A binder for this site on a DUF4258 domain-containing protein from Paenibacillaceae has to cover a hydrophobic patch while accommodating the charges around it. The target's helices and strands present leucines, isoleucines, a cysteine and a tryptophan, mixed with threonines and both acidic and basic side chains.

Target sequence: MNYRQDNWPYELDCIRKGITGEEGYLTDISRHYTDDRLEMRGFDRTDIACAILTGIIVEGYSPEANRVRSSRSSGLVAPSRCILGRSLKGEWFIVVVGLVSTRNFHVITCTQTSYRHQQMIAKLENNLGEQ

Starting nanobody: EVQLVESGGGLVQAGGSLRLFCAASGFTISRFAVAWLRQAPGKRREWVAMILTDGSTYYADSVKDRFTISRDNAKNTVSLQMNSLKPEDTAIYFCAAVRDAGSSSSKDSGHWGQGTQVTVSS

Co-folded model of the target and the binder:
Amino acid sequence: MNYRQDNWPYELDCIRKGITGEEGYLTDISRHYTDDRLEMRGFDRTDIACAILTGIIVEGYSPEANRVRSSRSSGLVAPSRCILGRSLKGEWFIVVVGLVSTRNFHVITCTQTSYRHQQMIAKLENNLGEQ
Amino acid sequence: EVQLVESGGGLVQAGGSLRLFCAASGFTISRFAVAWLRQAPGKRREWVAMILTDGSTYYADSVKDRFTISRDNAKNTVSLQMNSLKPEDTAIYFCAAVRDAGSSSSKDSGHWGQGTQVTVSS
């Protein structure tokens, strides 16, 4: 889950460039990958963009780790990153992004936070609450 | 008591300009990333522009080079300057304040405005 963690700040910057439409960068939040699952969970494309632009990467998985989880992996399996961010209504959630290339990214899915993520959130909020 | 209020909406001719304001009361808006969103009748809400706590700005392709988001910390506001308006820009515009992950801002939920109508006629 810490696959290439030193690269995460750089990778997040590239993913953000794909959101803002910088030339040569693409972050695809297409209807095929996200809309039905997002609407079942109450998040839309705007919530995803907000979480990408304001969140942090908290998990990373290798192509090998992702391939092992796929039962019929005949296609391309990319490394992935989990971005912890907030929706526009303030709900914490996870955006899963596939790193198709150095400049091409796909939002695979969104999920609610896990117990581990909630511990990370508590640490982030405790750093602010010492005042 | 904690509130975001949008203002500055109205009716404008195509090619005209309009400036929207997002005013915060009960909290300090400069500690939040602020997004402008819009929703036209029968369409999904879409992202328009965002300004982060470090001052970085981001725009949707459809409004890039026509709209400008900015902060006025002395007035506790964020504004959206909209130039070269088109009928397709007709929508209710909302602002939302979102806490950056890892930010030193206060513990609170994101804030959501009520919206202001912008109508662009041909």

All structures and outcomes here are computed, and none has been checked by experiment. Numbering runs sequentially along each chain, without an antibody scheme.

In the starting model, the binder's framework residues Leu37, Trp47 and Trp112 lie against the target, and its Arg45 forms salt bridges with target Asp44 and Asp47. The binding loops add Met50 and Tyr58 from CDR2, and Val98, Arg99 and Ala101 from CDR3. Each round alters the working design, meaning the best so far, and is judged against it.

## Round 1: V98E

If V98E is made in CDR3, would you expect a stronger or weaker binder?

Prediction: Weaker. Binder Val98 rests against target Cys50, Arg86 and Leu88, whereas the glutamate variant cannot be placed reliably. Despite the nearby arginine, burying a carboxylate beside cysteine and leucine probably costs too much. Valine stays.

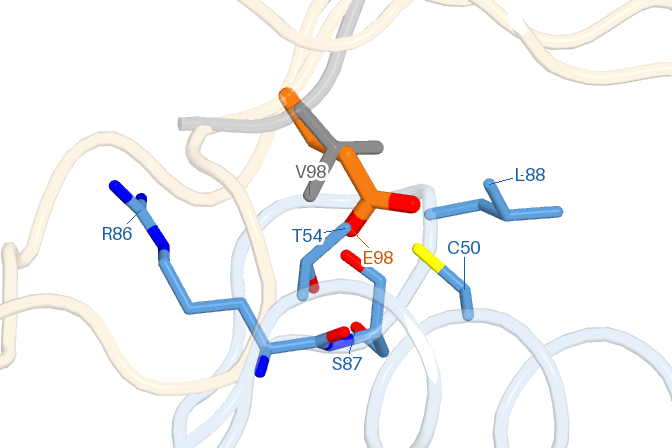
V98E is overlaid on the earlier pose near target Cys50, Arg86 and Leu88, with the old side chain gray, the new one orange and target residues blue. Dashes in these pictures mark polar contacts in a single prediction; the text follows the consensus of the predictions, so the two can differ.

## Round 2: S103E

What is the expected effect of S103E on binding?

Prediction: Negative. Ser103 in CDR3 only grazes target Leu128, yet with glutamate no dependable binding arrangement emerges. So slight a contact does not explain the loss, and the substitution is dropped.

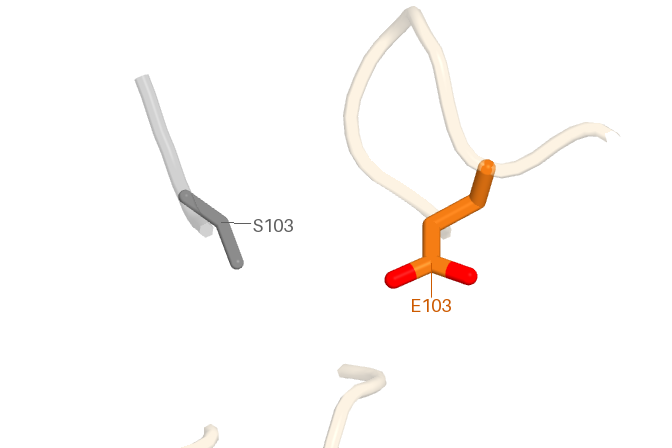
S103E is overlaid on the earlier pose, with no target residue close enough to draw.

## Round 3: S104L/S105W

Would S104L/S105W disrupt binding?

Prediction: Yes, modelled binding suffers. Both CDR3 serines lightly touch target Leu128. Larger hydrophobic side chains could in principle cover that leucine, but the variant has no convincing fit. The loop may not accommodate the combined bulk, and both serines remain.

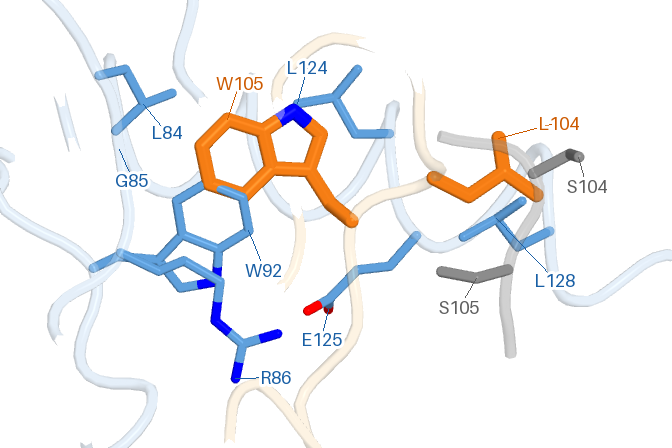
S104L/S105W is overlaid on the earlier pose near target Arg86, Trp92, Glu125 and Leu128.

## Round 4: S103Y/G110E

Does S103Y/G110E outperform the working design?

Prediction: No, it is expected to underperform. In CDR3, Ser103 brushes target Leu128, and Gly110 skirts target Leu88, Lys89 and Gly90. The variant's placement is uncertain, so nothing shows the new glutamate pairing with that lysine. Either substitution could be responsible, and neither is kept.

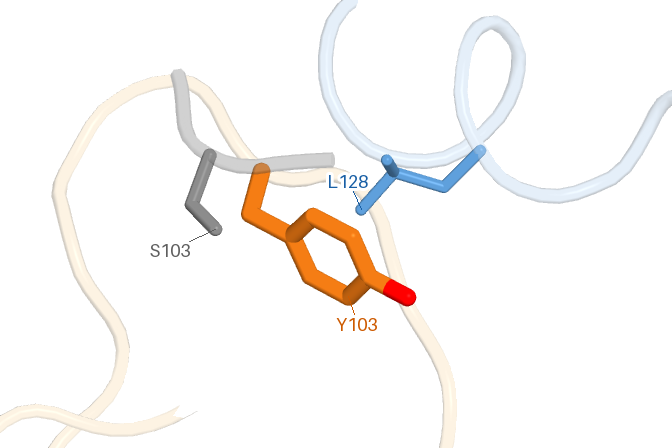
S103Y is overlaid on the earlier pose beside target Leu128.

## Round 5: S104P/G110A

With S104P/G110A, would you call the binder stronger or weaker?

Prediction: Stronger. Binder Ala110 settles against target Lys89, which glycine only skimmed, and binder Trp112 gains a hydrogen bond to the backbone of target Leu88. Binder Pro104 keeps serine's faint contact with target Leu128 and also brushes Gln131.

Both substitutions restrict backbone motion and may steady CDR3, though their contributions cannot be separated. The pair enters the working design.

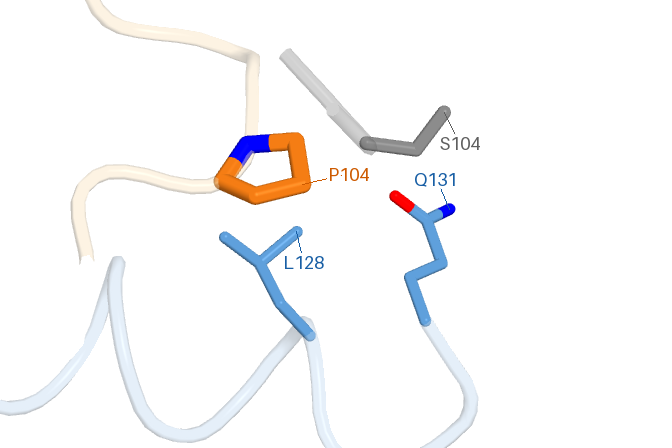
S104P is shown near target Leu128 and Gln131, with the old binder overlaid on the new pose.

## Round 6: P104D/S105V

What effect should P104D/S105V have on binding?

Prediction: Strongly negative. Binder Pro104 lies lightly against target Leu128 and Gln131, and the backbone of binder Ser105 now hydrogen-bonds to target Arg86. The variant has no trustworthy placement. Losing proline's constraint, adding a charge or introducing a branched neighbor could each unsettle the loop. The pair is discarded.

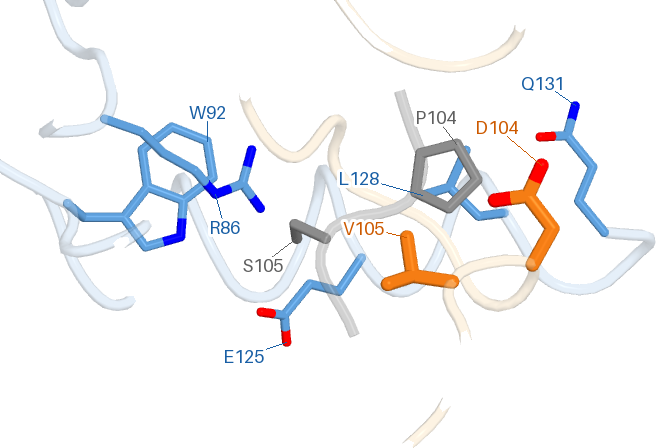
P104D/S105V is overlaid on the earlier pose near target Arg86, Leu128 and Gln131.

## Round 7: D100E/S109A

Would D100E/S109A interfere with binding?

Prediction: No, it enhances computed binding. Binder Glu100 lies against target Thr54 just as aspartate did. Binder Ala109 retains serine's contact with target Arg86 and adds Gly90, while binder Ser105 comes to rest on target Glu125.

Removing a hydroxyl may let CDR3 sit closer, although the longer acid could also contribute. Both substitutions are carried forward.

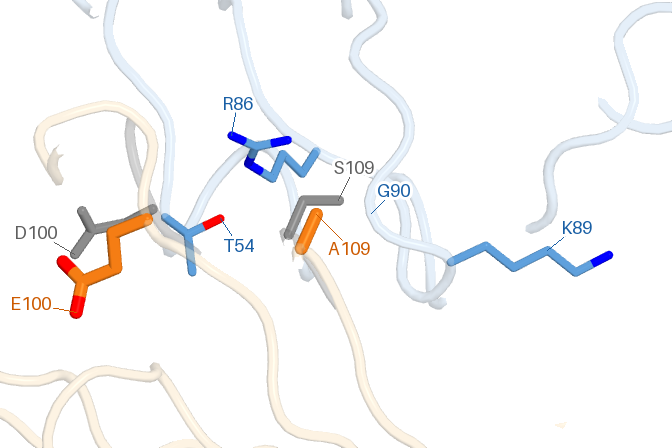
D100E/S109A is shown with target Thr54, Arg86, Lys89 and Gly90.

## Round 8: A33T

Does the A33T variant bind better than the working design?

Prediction: No, it is modelled as far worse. In CDR1, threonine presses on target Thr54, which alanine hardly reaches. However, binder Met50 loses its own contact with that residue, and binder Arg44 loses a salt bridge to target Asp35. The branched side chain seems to gain its contact at the expense of others, so Ala33 stays.

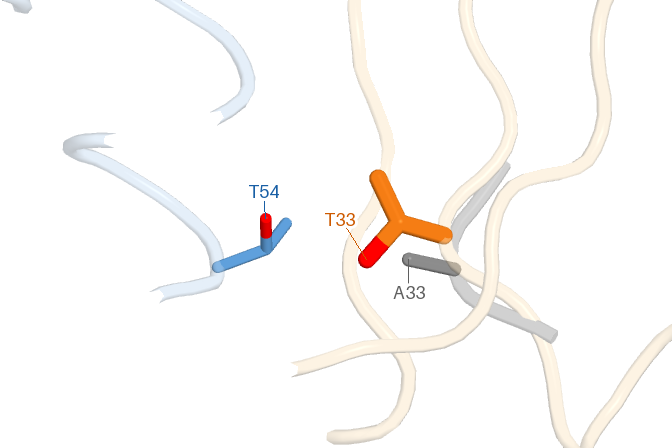
A33T is shown beside target Thr54.

## Round 9: A96F

Would A96F give a stronger or weaker binder?

Prediction: Much weaker. Ala96, at the base of CDR3, scarcely meets target Leu88. Phenylalanine reaches both Leu88 and Cys50 of the target, but binder Val98 and Met50 lose their respective contacts with them. The salt bridge from binder Arg45 to target Asp47 also disappears. The ring probably acts as a wedge in an already fitted surface, and it is rejected.

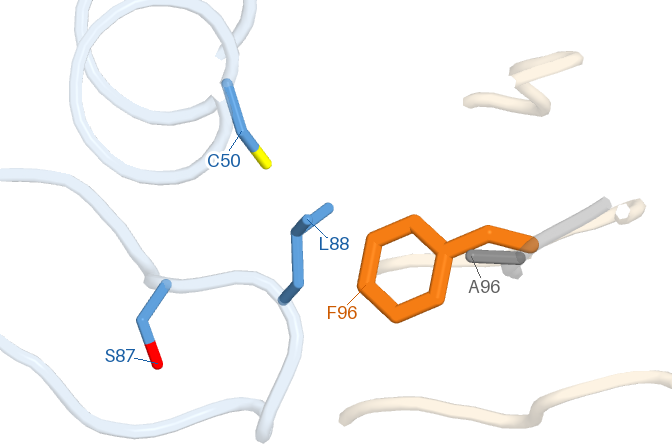
A96F is shown with target Cys50, Ser87 and Leu88.

## Round 10: S103T

How should S103T affect binding?

Prediction: Positively. Binder Thr103 only grazes target Leu128, as serine did, and binder Ser105 loses its packing against target Glu125. These contacts do not explain the gain. A small, branched side chain might favor a useful loop shape in a way that glutamate does not. Thr103 joins the working design.

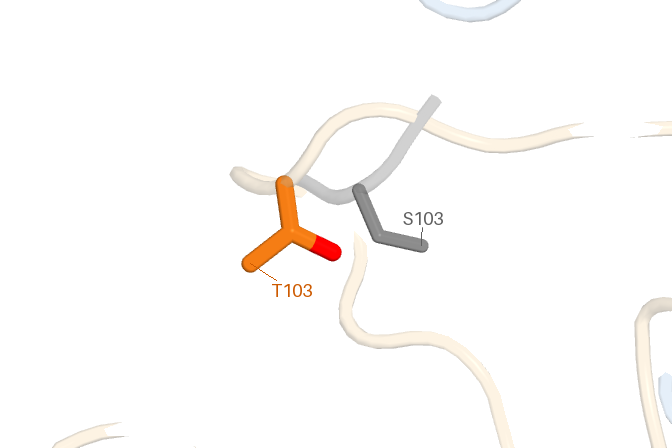
S103T is shown with no target residue near enough to draw.

## Round 11: R31T

Would R31T disrupt binding?

Prediction: No, modelled binding looks undisturbed. Neither arginine nor threonine at this CDR1 position holds a lasting contact with the target, which probably explains the tolerance. Binder Lys64 gains a hydrogen bond to the backbone of target Thr20 without a clear overall benefit. The working design keeps its arginine.

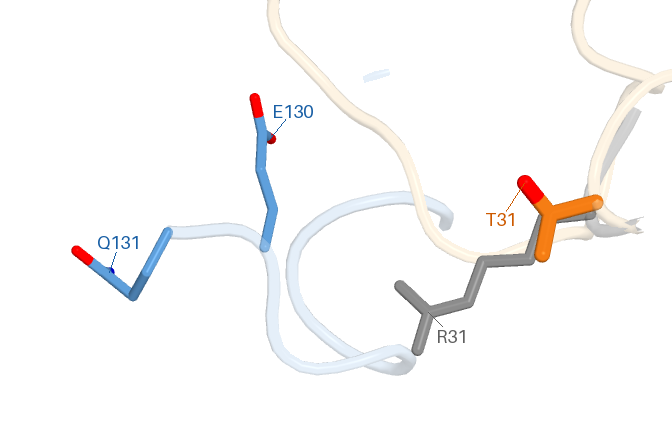
R31T is shown with target Glu130 and Gln131.

## Round 12: A101R

Does A101R outperform the working design?

Prediction: No, it is expected to fall far short. Ala101 in CDR3 makes a backbone-to-backbone hydrogen bond with target Thr54 and nestles against target Gly55, Ile56 and Trp92. Arginine still hydrogen-bonds to the Thr54 backbone but gives up that packing. The niche appears to suit a methyl group much better than a long, charged chain. Alanine is retained.

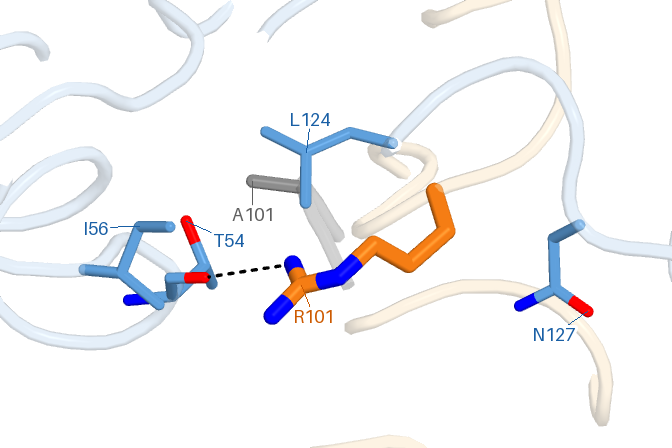
A101R is shown near target Thr54, Ile56, Leu124 and Asn127, with the old binder overlaid on the new pose.

## Round 13: Y58F/S106R

If Y58F/S106R is made, is the binder stronger or weaker?

Prediction: Neither; computed binding is comparable. Phe58 in CDR2 covers target Arg16, Thr20 and Leu53 just as tyrosine does, suggesting that the hydroxyl is dispensable. CDR3 position 106 makes no persistent target contact as serine or arginine. The pair is not adopted.

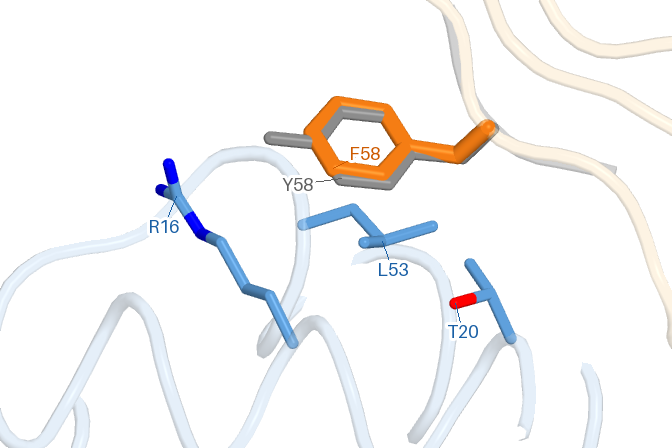
Y58F is shown with target Arg16, Thr20 and Leu53.

## Round 14: R99K/S105Q

What is the expected effect of R99K/S105Q on binding?

Prediction: Neutral. Binder Lys99 preserves arginine's packing on target Arg86, along with the hydrogen bond to it, which uses the binder's backbone. Binder Gln105 leans on target Glu125, where serine only brushes that residue and target Arg86, Leu128 and Gly129. The firmer contact brings no evident net gain, and the working design stands.

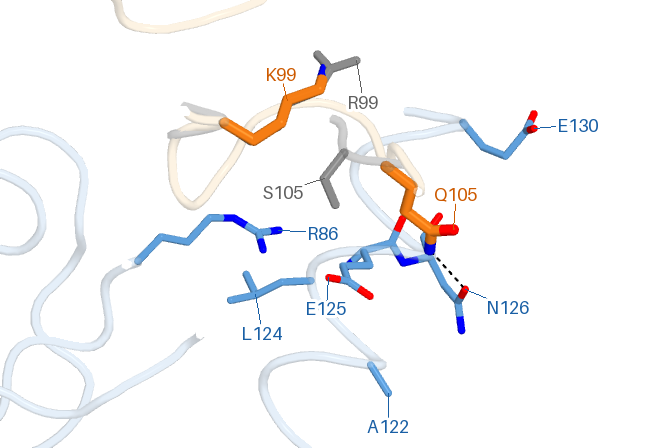
R99K/S105Q is shown with target residues including Arg86 and Glu125.

## Round 15: Y58R/A96L

Would Y58R/A96L disturb binding?

Prediction: Yes, modelled binding is severely disrupted. Binder Tyr58 covers target Arg16, Thr20 and Leu53, and binder Ala96 just reaches target Leu88. The variant cannot be positioned with confidence. The new arginine may repel target Arg16, and leucine may crowd the interface as phenylalanine seems to at position 96. Neither cause is isolated, and both substitutions are dropped.

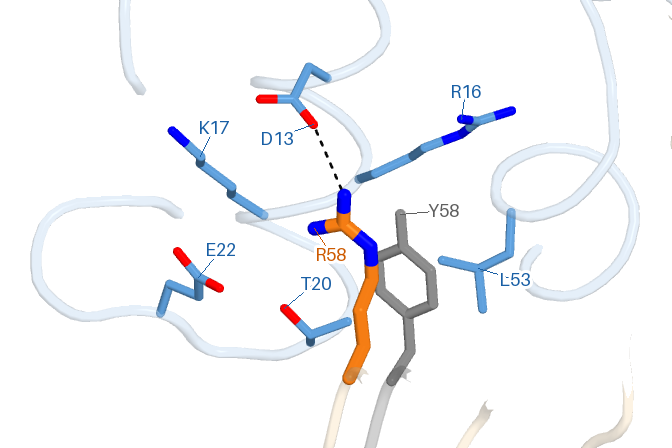
Y58R is shown with target residues including Arg16, Thr20 and Leu53.

## Round 16: Y58L/R99K

Does Y58L/R99K bind better than the working design?

Prediction: No, it is computed to be far worse. Binder Leu58 still meets target Thr20 and Leu53 but loses Arg16, while binder Lys99 again preserves the contacts with target Arg86. Elsewhere, binder Trp47 gains packing on target Thr20, and binder Lys64 and Ser105 gain hydrogen bonds to the target's Thr20 backbone and Glu125, respectively.

These additions do not rescue the variant, which is set aside. Since R99K is tolerated alongside S105Q, the missing aromatic ring is the likelier cause, though Y58L is not tested alone.

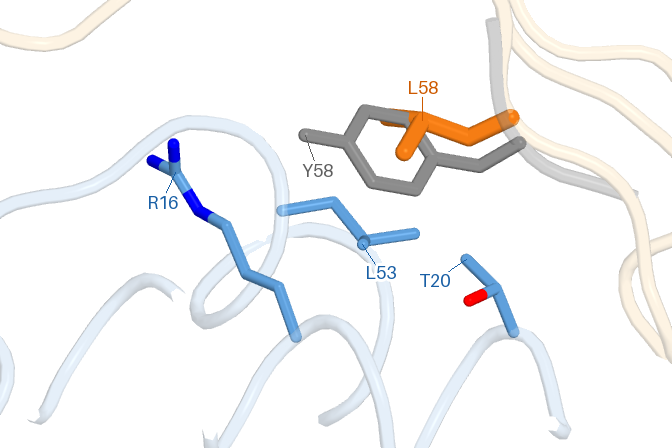
Y58L is shown with target Arg16, Thr20 and Leu53.

## Round 17: M50H/L52T

Would you expect M50H/L52T to make the binder stronger or weaker?

Prediction: Much weaker. In CDR2, Met50 lies across target Cys50, Leu53 and Thr54, while Leu52 skims target Arg16, Leu53 and Thr54. No reliable complex emerges for the variant. Both replacements are more polar and probably match this largely hydrophobic surface poorly, though their separate effects are unknown. Neither is kept.

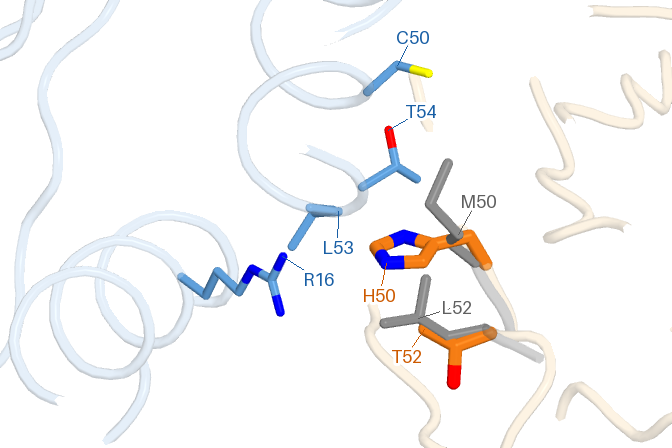
M50H/L52T is overlaid on the earlier pose near target Arg16, Cys50, Leu53 and Thr54.

## Round 18: Y59F

What effect should Y59F have on binding?

Prediction: Neutral. Either ring at this CDR2 position makes only glancing contact with target Thr20, so the hydroxyl seems to matter little. A close approach of like charges, binder Arg44 and target Arg45, disappears without a clear benefit. Tyrosine stays.

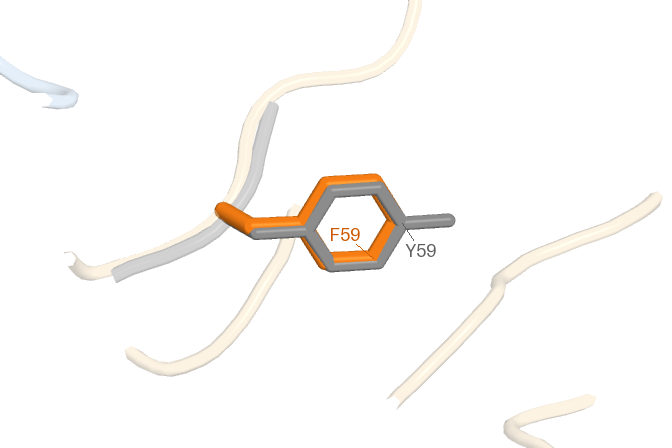
Y59F is shown with no target residue close enough to draw.

## What the target asks of a binder

The best design overall carries D100E/S103T/S104P/S109A/G110A, all in CDR3. It is predicted to bind far better than the starting nanobody, with moderate confidence in the modelled interface.

Final sequence: EVQLVESGGGLVQAGGSLRLFCAASGFTISRFAVAWLRQAPGKRREWVAMILTDGSTYYADSVKDRFTISRDNAKNTVSLQMNSLKPEDTAIYFCAAVREAGTPSSKDAAHWGQGTQVTVSS

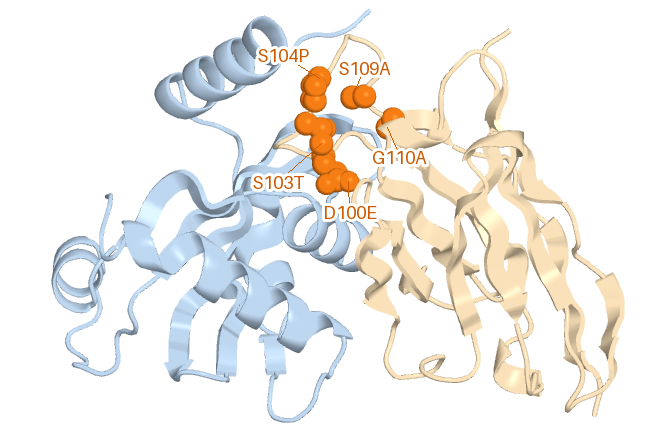
The whole final complex is shown with the target pale blue, the binder pale orange and side chains that differ from the start as orange spheres.

The predictions favor preserving a hydrophobic center, with binder Met50 and Val98 around target Cys50. They also favor an aromatic ring at binder position 58, over target Arg16, Thr20 and Leu53, and alanine at 101, against target Gly55, Ile56 and Trp92. Backbone hydrogen bonds from binder positions 99 and 101 fasten CDR3 to target Arg86 and Thr54. The binder's framework supplies packing through Leu37, Trp47 and Trp112 and salt bridges through Arg45, although no substitution tests these residues.

Around that center, the predictions favor modest changes in CDR3: Pro104 together with Ala110, Glu100 together with Ala109, and threonine at 103. They disfavor charge at binder positions 98 and 101, glutamate at 103, a more polar pair at 50 and 52, and a bulky hydrophobic pair at 104 and 105. They also argue against enlarging the binder's alanines at 33, 96 and 101, where a bigger side chain costs contacts that the interface already has.